Annotated walk-through: redesigning a two-helix contact surface against gluconokinase

The chemical problem here is a mixed surface: greasy patches that want to be covered lie among acidic and basic side chains, so a charge that suits one target residue may sit badly beside its neighbor. The target is gluconokinase from Heteroderinae, an enzyme of the family that phosphorylates gluconate, and the binder is a minibinder of 67 residues. Every structure and every verdict on binding below was computed, not measured in a laboratory.

Target sequence: MVLPSVIIIGGVCGSGKSTIGKELAERIGYAFLDADDLHTDEAKAKMGRAESLSDAERMPWLARISEILNANTDEKFVVACSALKRKYRSALLNGKRSERDKAIVMLVVPEEILRQRTAQRRGHFANTNLIPSQLDDLELPSQNEQEESRVVIVDGTQKVDEIVEESIRKTEN
Starting binder sequence: QEPLERDFRTFLDLADALLDLFERNAAASGGSSRRERRNRRRQVRLFRNALERELERVRERYRESLA

Co-folded model of the target and the binder:
Amino acid sequence: MVLPSVIIIGGVCGSGKSTIGKELAERIGYAFLDADDLHTDEAKAKMGRAESLSDAERMPWLARISEILNANTDEKFVVACSALKRKYRSALLNGKRSERDKAIVMLVVPEEILRQRTAQRRGHFANTNLIPSQLDDLELPSQNEQEESRVVIVDGTQKVDEIVEESIRKTEN
Amino acid sequence: QEPLERDFRTFLDLADALLDLFERNAAASGGSSRRERRNRRRQVRLFRNALERELERVRERYRESLA
Repeated sequence: MVLPSVIIIGGVCGSGKSTIGKELAERIGYAFLDADDLHTDEAKAKMGRAESLSDAERMPWLARISEILNANTDEKFVVACSALKRKYRSALLNGKRSERDKAIVMLVVPEEILRQRTAQRRGHFANTNLIPSQLDDLELPSQNEQEESRVVIVDGTQKVDEIVEESIRKTEN
Repeated sequence: QEPLERDFRTFLDLADALLDLFERNAAASGGSSRRERRNRRRQVRLFRNALERELERVRERYRESLA
């Protein structure tokens, strides 16, 4: 069984992207990259004020992620990136690497649990107030998208080990 | 000139991200696990590779603009 060389862990803020991504990366020996590190200071300040980012602001950010991936084609990555819309997911799957060599795991978590998790965090520029706009932006992968590309849904309310194991099983091959 | 400006903007934004990573590394001294330190060093290398690639694109575009 062969894992893709790039696994993207997506979802709304509070869904566990960074926690799951770090644990998965450690377990399979991949580099870990948090896409939030690639936002400009202006974008971070905007989200700290609970303002959503437009598509025009998100597309250059996705391009910076892609540049890191494309500059490091001999490396294997787990990337935490919200990837809320289908066109964002398509942009992340394109590039020098084959689409079959990349996969996206979308963590799905009920809003109440998202709110509980983000209310406990301090110092993160994304906070509870971003959840409504991110849920409005969220385009859950349709069955057609999941069949046509390596995009899968995983229940983000499970224990960390269970989410990691399921993510491996669903992205193999 | 728009392609040159776009490539240069990409380079600058990646450089800012790398500088932020250096600042986080400095702030985390003494409190980081071995795993966290290894991943941060790996991230620095990966960001540097992207910066070098973008710098070459800027150089290439500039040479083309002189032709």

On the target, Leu33, Leu38, Ile68 and Phe77 offered nonpolar surface. Around them lay the acids Glu26, Asp37, Asp41, Glu67 and Glu75 and the bases Lys44, Arg64 and Lys96. The binder met this surface with its first and second helices. In each round, substitutions were made in the best design so far, called the template, and were carried forward only if predicted to improve it.

1. The first round tried glutamate 54 to tyrosine, on the binder's second helix. Once this substitution was made, binding was expected to decrease relative to the template, so Glu54 stayed. Glu54 had packed against the target's Glu67 despite their like charges. Tyr54 removed that clash of charge and still packed there, but the binder's Asn39 lost its packing on the target's Phe32. Tyrosine's bulk may have cost more than the charge relief gave back.

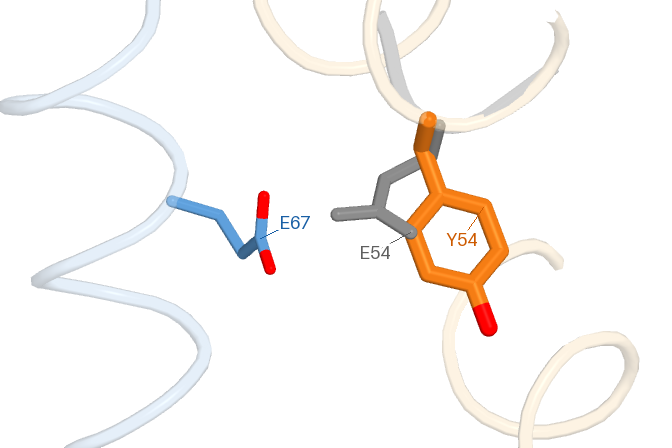
Close-up of glutamate 54 to tyrosine, with the old side chain in gray, the new one in orange and the target's Glu67 in blue. Throughout, dashed lines are the polar contacts of just the one model drawn; some don't hold up in repeat predictions, and the text doesn't count them.

2. Next came leucine 46 to arginine together with glutamate 54 to asparagine, both on the second helix. For the binder in complex with the target, the pair was predicted to be a strongly affinity-reducing change, and the template was kept. Leu46 had packed on the target's Asn72, Glu75 and Phe77, and its backbone hydrogen-bonded to Asn72. The model of the variant gave no trustworthy placement for either new residue. A charged arginine probably suits the surface around Phe77 poorly, but the pair cannot be separated.

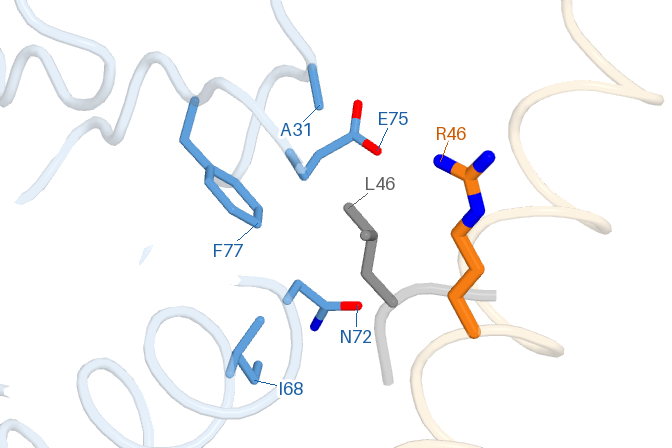
Leucine 46 to arginine, laid onto the earlier design's pose, with the target's Ala31, Ile68, Asn72, Glu75 and Phe77.

3. This round combined arginine 42 to methionine with leucine 46 to isoleucine. Against the target, the pair made for a much worse binder by prediction, and neither was kept. The side chain of Arg42 had hydrogen-bonded to the backbone of the target's Tyr30, packed on Ala31 and formed a salt bridge with Glu75; Leu46 had covered Phe77 and its neighbors. The variant's pose was too uncertain to read new contacts. Methionine cannot replace the lost charge, which may have mattered, though isoleucine could share the blame.

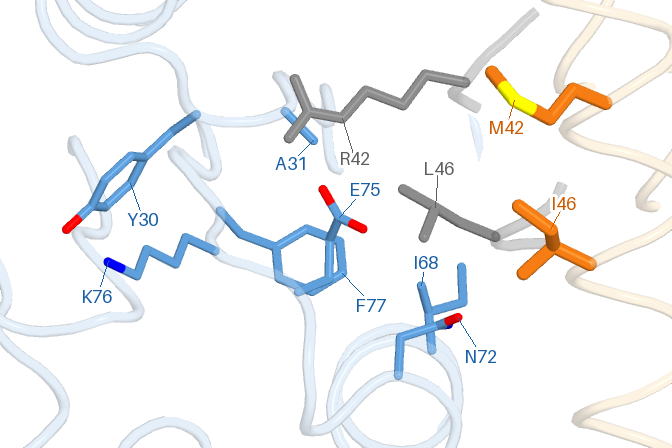
Arginine 42 to methionine and leucine 46 to isoleucine, laid onto the earlier design's pose, with the target's Tyr30, Ala31, Ile68, Asn72, Glu75, Lys76 and Phe77.

4. Arginine 42 to valine was then tried alone. Predicted binding of the binder to the target, given this substitution, dropped sharply, and Arg42 remained in the template. The old side chain had reached Tyr30's backbone, Ala31 and Glu75 on the target. No dependable interface was modelled for Val42. Valine is uncharged and cannot form the salt bridge, a plausible part of the loss.

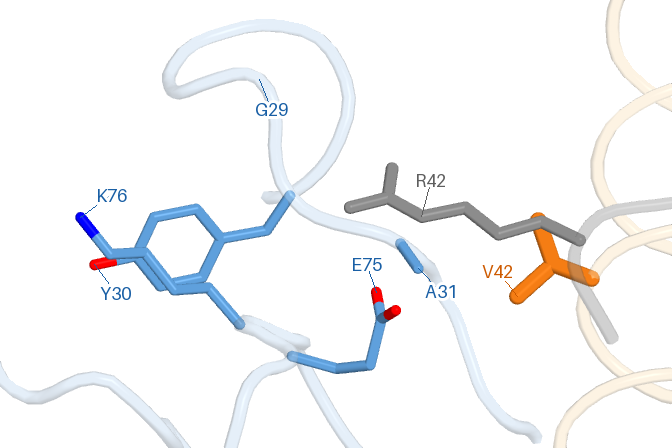
Arginine 42 to valine, with the target's Gly29, Tyr30, Ala31, Glu75 and Lys76.

5. Leucine 14 to isoleucine changed the shape of a nonpolar side chain on the first helix. The complex between the target and this variant was predicted to bind about as tightly as the template, so Leu14 was retained. Leu14 had packed on the target's Arg64 and Ile68; Ile14 kept only the packing on Arg64. The two side chains are equally greasy and similar in size, which may be why the lost contact made little difference.

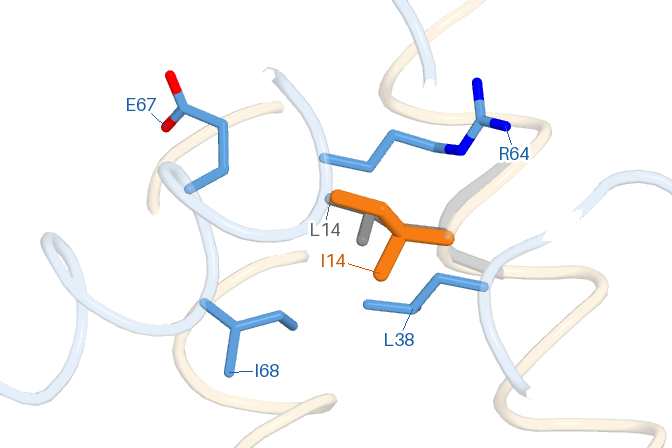
Leucine 14 to isoleucine, with the target's Leu38, Arg64, Glu67 and Ile68.

6. Glutamine 43 to asparagine shortened a polar side chain on the second helix. Once it was in place, binding was expected to increase relative to the template, and Asn43 was carried forward. Before and after, the side chain hydrogen-bonded to the backbone of the target's Phe32. Asparagine may do this job with less flexible chain to hold still, but the contacts themselves do not account for the gain.

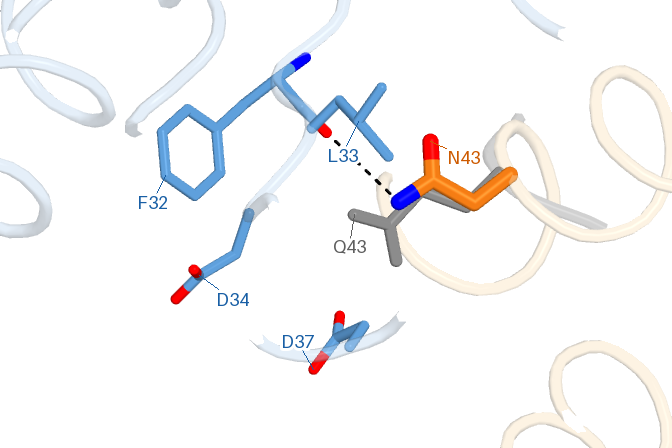
Glutamine 43 to asparagine, with the target's Phe32, Leu33, Asp34 and Asp37.

7. Aspartate 20 to arginine reversed a charge on the first helix. For the binder in complex with the target, this was predicted to be a roughly affinity-neutral change, and Asp20 stayed. Asp20 had sat near the target's Asp41, like charge beside like. Arg20 instead formed a salt bridge with Asp41 and hydrogen-bonded to the backbone of His39, while the binder's Arg35 gained a salt bridge with the target's Glu26. However, Arg20 also lay close to the target's Lys44, and that repulsion may have offset the new attractions.

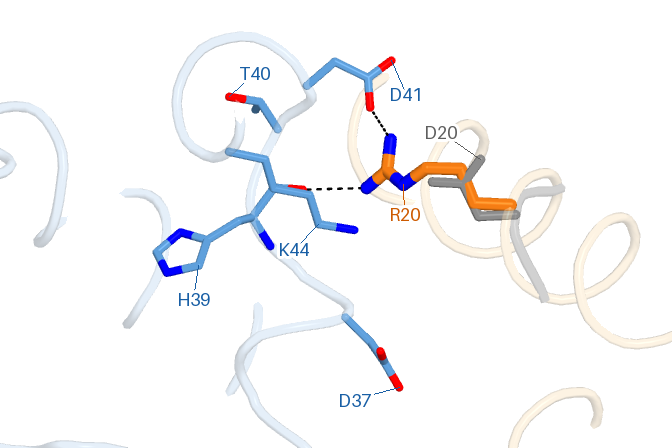
Aspartate 20 to arginine, with the target's Asp37, His39, Thr40, Asp41 and Lys44.

8. Threonine 10 to isoleucine replaced a small, partly polar residue on the first helix with a greasier one. Against the target, it made for a much worse binder by prediction, and Thr10 was kept. Thr10 had only grazed the target's Glu67, and the variant gave no reliable pose in which to see Ile10's contacts. So slight a contact does not explain so large a drop.

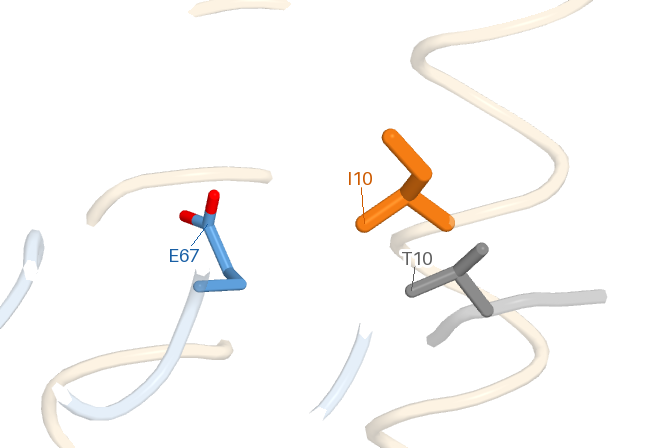
Threonine 10 to isoleucine, with the target's Glu67.

9. Phenylalanine 47 to methionine and asparagine 49 to serine were made together on the second helix. Predicted binding of the binder to the target, given both, dropped steeply, and the template was unchanged. Phe47 had packed on the target's Leu33, Leu38 and Ile68, while Asn49 had hydrogen-bonded to Asn72. Neither replacement could be placed with confidence. Losing the aromatic ring from a nonpolar patch is a likely cost, but serine's share is unknown.

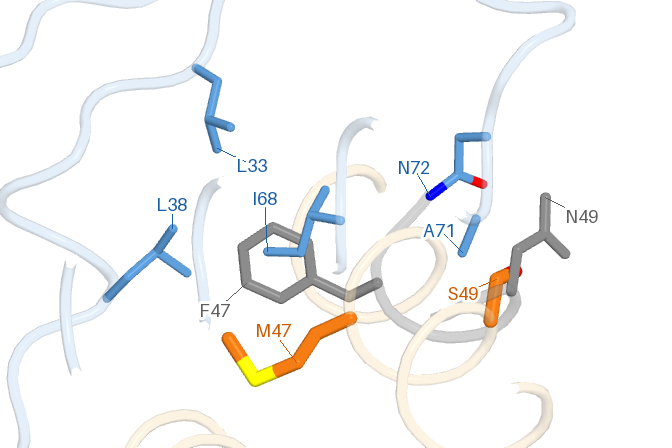
Phenylalanine 47 to methionine and asparagine 49 to serine, with the target's Leu33, Leu38, Ile68, Ala71 and Asn72.

10. Asparagine 39 to serine was paired with leucine 46 to arginine. The complex between the target and this variant was predicted to bind far less tightly than the template, so neither was adopted. Asn39 had packed on the target's Phe32 and hydrogen-bonded to its backbone; Leu46 had packed on Asn72, Glu75 and Phe77. The model again left the new side chains without a credible position. Putting a charge where Leu46 met Phe77 may have hurt, but the shorter serine may have too.

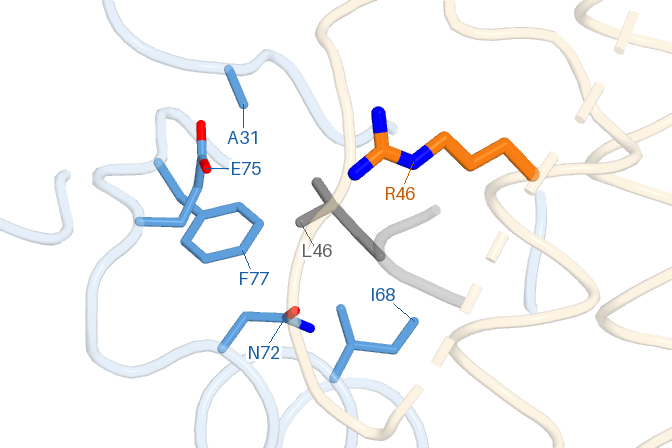
Leucine 46 to arginine, laid onto the earlier design's pose, with the target's Ala31, Ile68, Asn72, Glu75 and Phe77.

11. Glutamate 54 to threonine returned to the position facing the target's Glu67. Once it was introduced, binding was expected to increase relative to the template, and Thr54 was carried forward. Glu54 had placed a negative charge near Glu67; Thr54 only brushed against that residue. The likely benefit was relief of repulsion by a side chain small enough not to crowd the site, as tyrosine may have done.

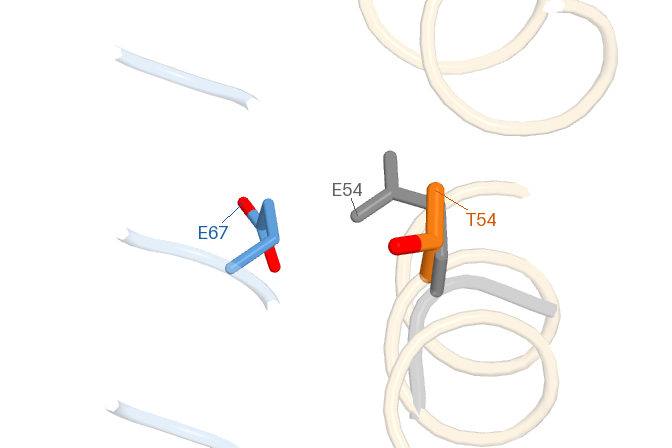
Glutamate 54 to threonine, with the target's Glu67.

12. Aspartate 13 to lysine reversed a charge on the first helix. For the binder in complex with the target, this was predicted to be a severely affinity-reducing change, and Asp13 remained. Asp13 had packed on the target's Arg64 and formed a salt bridge with it. Lys13 packed on Thr40 and Arg64, but the salt bridge was gone, and the binder's Leu14 lost its packing on Arg64. Setting a positive charge against a positive arginine probably drove much of the loss.

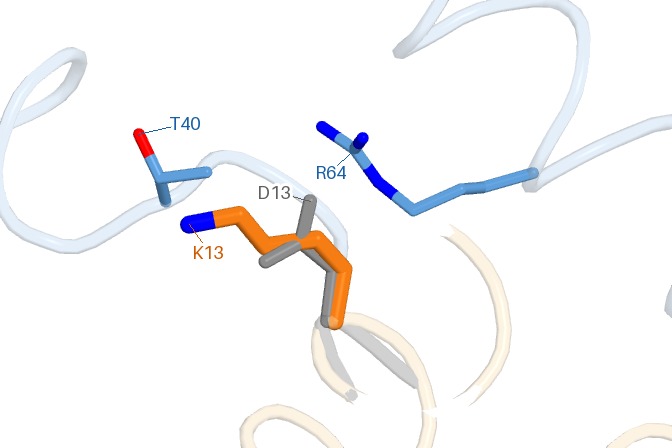
Aspartate 13 to lysine, with the target's Thr40 and Arg64.

13. Threonine 10 to isoleucine was tried again, now with Asn43 and Thr54 in the template. Against the target, it made for an essentially unchanged binder by prediction, and Thr10 was retained. Thr10 had lightly touched the target's Arg64 and Glu67; Ile10 touched only Glu67. Since Thr54 was the one difference from the template of the earlier attempt, the cost of isoleucine seems to depend on its surroundings, though the contacts do not show how.

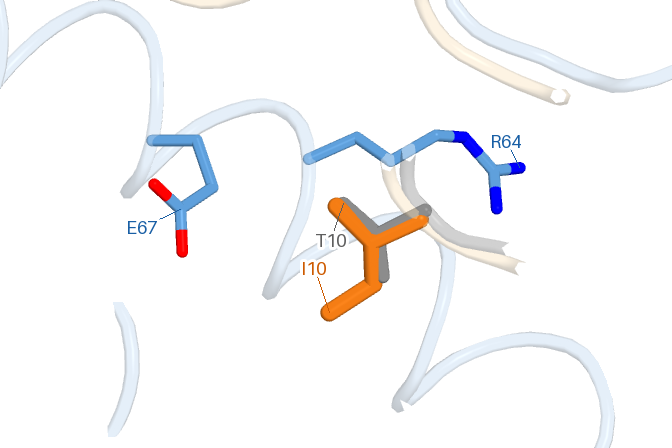
Threonine 10 to isoleucine in the template carrying Asn43 and Thr54, with the target's Arg64 and Glu67.

14. Arginine 42 to methionine was combined with arginine 57 to tyrosine, both on the second helix. Predicted binding of the binder to the target, given the pair, dropped heavily, and both arginines stayed. In this template Arg42 was modelled only as packing on the target's Ala31, while Arg57 formed a salt bridge with Glu67. No firm pose emerged for the variant. Tyrosine cannot supply Arg57's positive charge, a probable cost, but methionine's contribution cannot be separated from it.

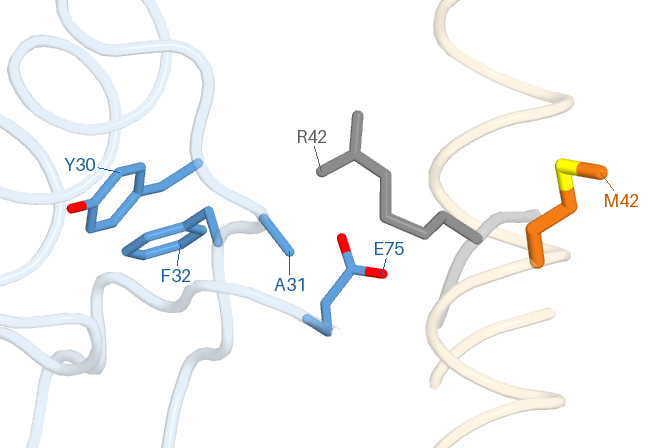
Arginine 42 to methionine, laid onto the earlier design's pose, with the target's Tyr30, Ala31, Phe32 and Glu75.

15. Aspartate 20 to arginine returned, this time with arginine 42 to alanine. The complex between the target and this variant was predicted to bind more tightly than the template, and both substitutions were carried forward. Asp20 had faced the like charge of the target's Asp41; Arg20 formed a salt bridge with Asp41 and hydrogen-bonded to the backbone of Asp37 and His39, though still near Lys44. Ala42 kept only a faint touch on Ala31. The new attractions of Arg20 may have helped, but the same substitution had been level in an earlier template, and alanine was never tested alone.

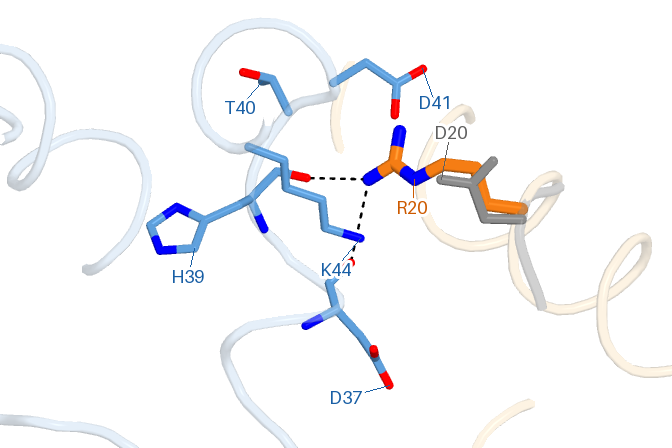
Aspartate 20 to arginine, with the target's Asp37, His39, Thr40, Asp41 and Lys44.

16. Threonine 10 to isoleucine was now tested beside Arg20 and Ala42. Once it was made, binding was expected to stay about level with the template, so Thr10 was kept. Thr10 had brushed the target's Arg64 and Glu67; Ile10 brushed these and Ala63. The binder's Thr54 also gained a hydrogen bond to Glu67. Such light contacts at position 10 may simply carry little weight here.

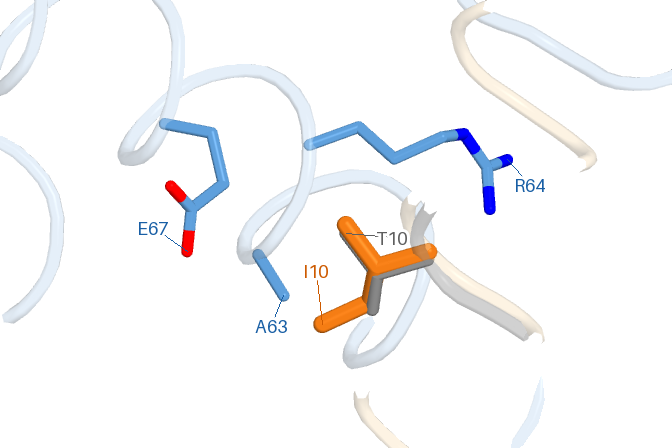
Threonine 10 to isoleucine in the template carrying Arg20 and Ala42, with the target's Ala63, Arg64 and Glu67.

17. Aspartate 13 to glutamate lengthened an acidic side chain. For the binder in complex with the target, this was predicted to be a nearly affinity-neutral change, and Asp13 stayed. Either residue packed on the target's Arg64 and formed a salt bridge with it. The preserved negative charge is the likely reason that little changed.

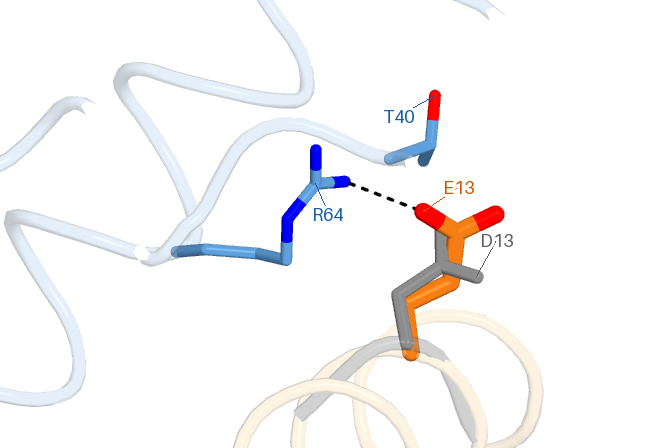
Aspartate 13 to glutamate, with the target's Thr40 and Arg64.

18. Threonine 10 to isoleucine was joined by serine 65 to glutamate, near the end of the binder. Against the target, the pair made for a largely unchanged binder by prediction, and neither was adopted. Ile10 now packed on the target's Glu67, which Thr10 had only skimmed. Residue 65 had no lasting target contact before or after. Elsewhere, the binder's Arg35 gained a hydrogen bond to the backbone of the target's Lys22, and Thr54 gained one to Glu67. The contacts do not explain why these additions brought no gain.

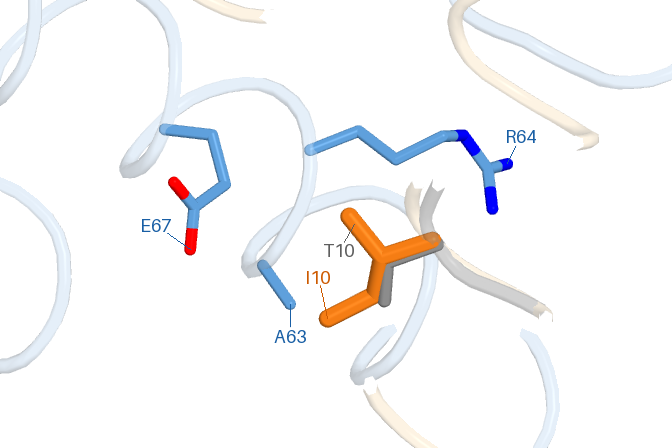
Threonine 10 to isoleucine, from the variant that also carried glutamate 65, with the target's Ala63, Arg64 and Glu67.

19. Aspartate 13 to glutamate was combined with arginine 45 to valine. Predicted binding of the binder to the target, given both, dropped, and the template was left as it was. Asp13 had packed on and salt-bridged the target's Arg64; Glu13 kept only the packing. Arg45 had formed a salt bridge with Glu75, and Val45 made no lasting contact. Because glutamate 13 alone had been nearly neutral, the loss of charge at position 45 is the likelier cause, though valine was not tested by itself.

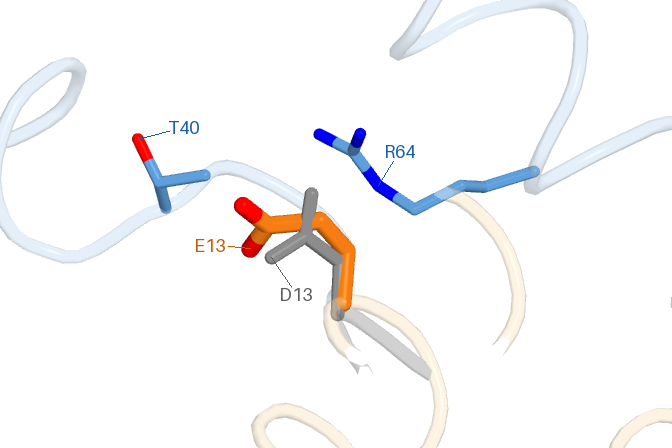
Aspartate 13 to glutamate, from the variant that also carried valine 45, with the target's Thr40 and Arg64.

The best design overall was therefore the template from round 15, carrying Arg20, Ala42, Asn43 and Thr54. It was predicted to bind far better than the starting design.

Final binder sequence: QEPLERDFRTFLDLADALLRLFERNAAASGGSSRRERRNRRANVRLFRNALERTLERVRERYRESLA

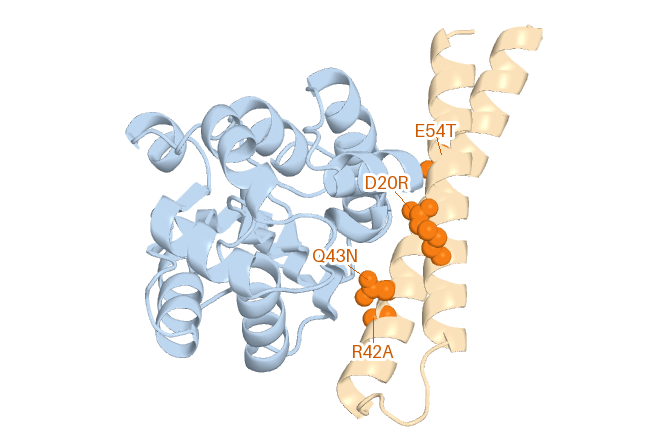
The whole final complex, with the target in pale blue, the binder in pale orange and the side chains that differ from the start shown as orange spheres.

What does this target want from a binder? The predictions favor nonpolar side chains at the center of the second helix. Leu46 covers the target's Phe77 region, and Phe47 covers Leu33, Leu38 and Ile68. Every variant that changed either was predicted to be far worse, but always with a second substitution, so the advice to avoid arginine at 46 or a non-aromatic residue at 47 is strong suspicion, not proof. Leucine or isoleucine appears to serve at position 14.

Around that core, charge should be matched to the nearest target residue. Position 13 favors an acid facing Arg64: glutamate was tolerated alone, while lysine was costly. Positions 45 and 57 appear to favor arginine, facing Glu75 and Glu67, though each was replaced only in a pair. Arg24, Arg35 and Arg53 also form modelled salt bridges with target acids, but they were never varied. Arginine at 20 can engage Asp41 and nearby backbone; it was neutral alone and part of a gain with alanine 42.

Polar side chains suit the edge along Phe32, where Asn43 was favored over glutamine and Asn39 makes a similar backbone contact. Asn49 contacts Asn72, but its importance, like that of Asn39, was not isolated. Near Glu67, position 54 favors small, uncharged threonine over glutamate or bulky tyrosine.

Position 42 calls for caution. Valine alone and methionine in pairs were predicted to be far worse, yet alanine was accepted alongside Arg20, so loss of charge cannot be the whole story. Position 10 carries a similar warning: isoleucine was harmful in one template and neutral in later ones, so a substitution is best judged again when its surroundings change.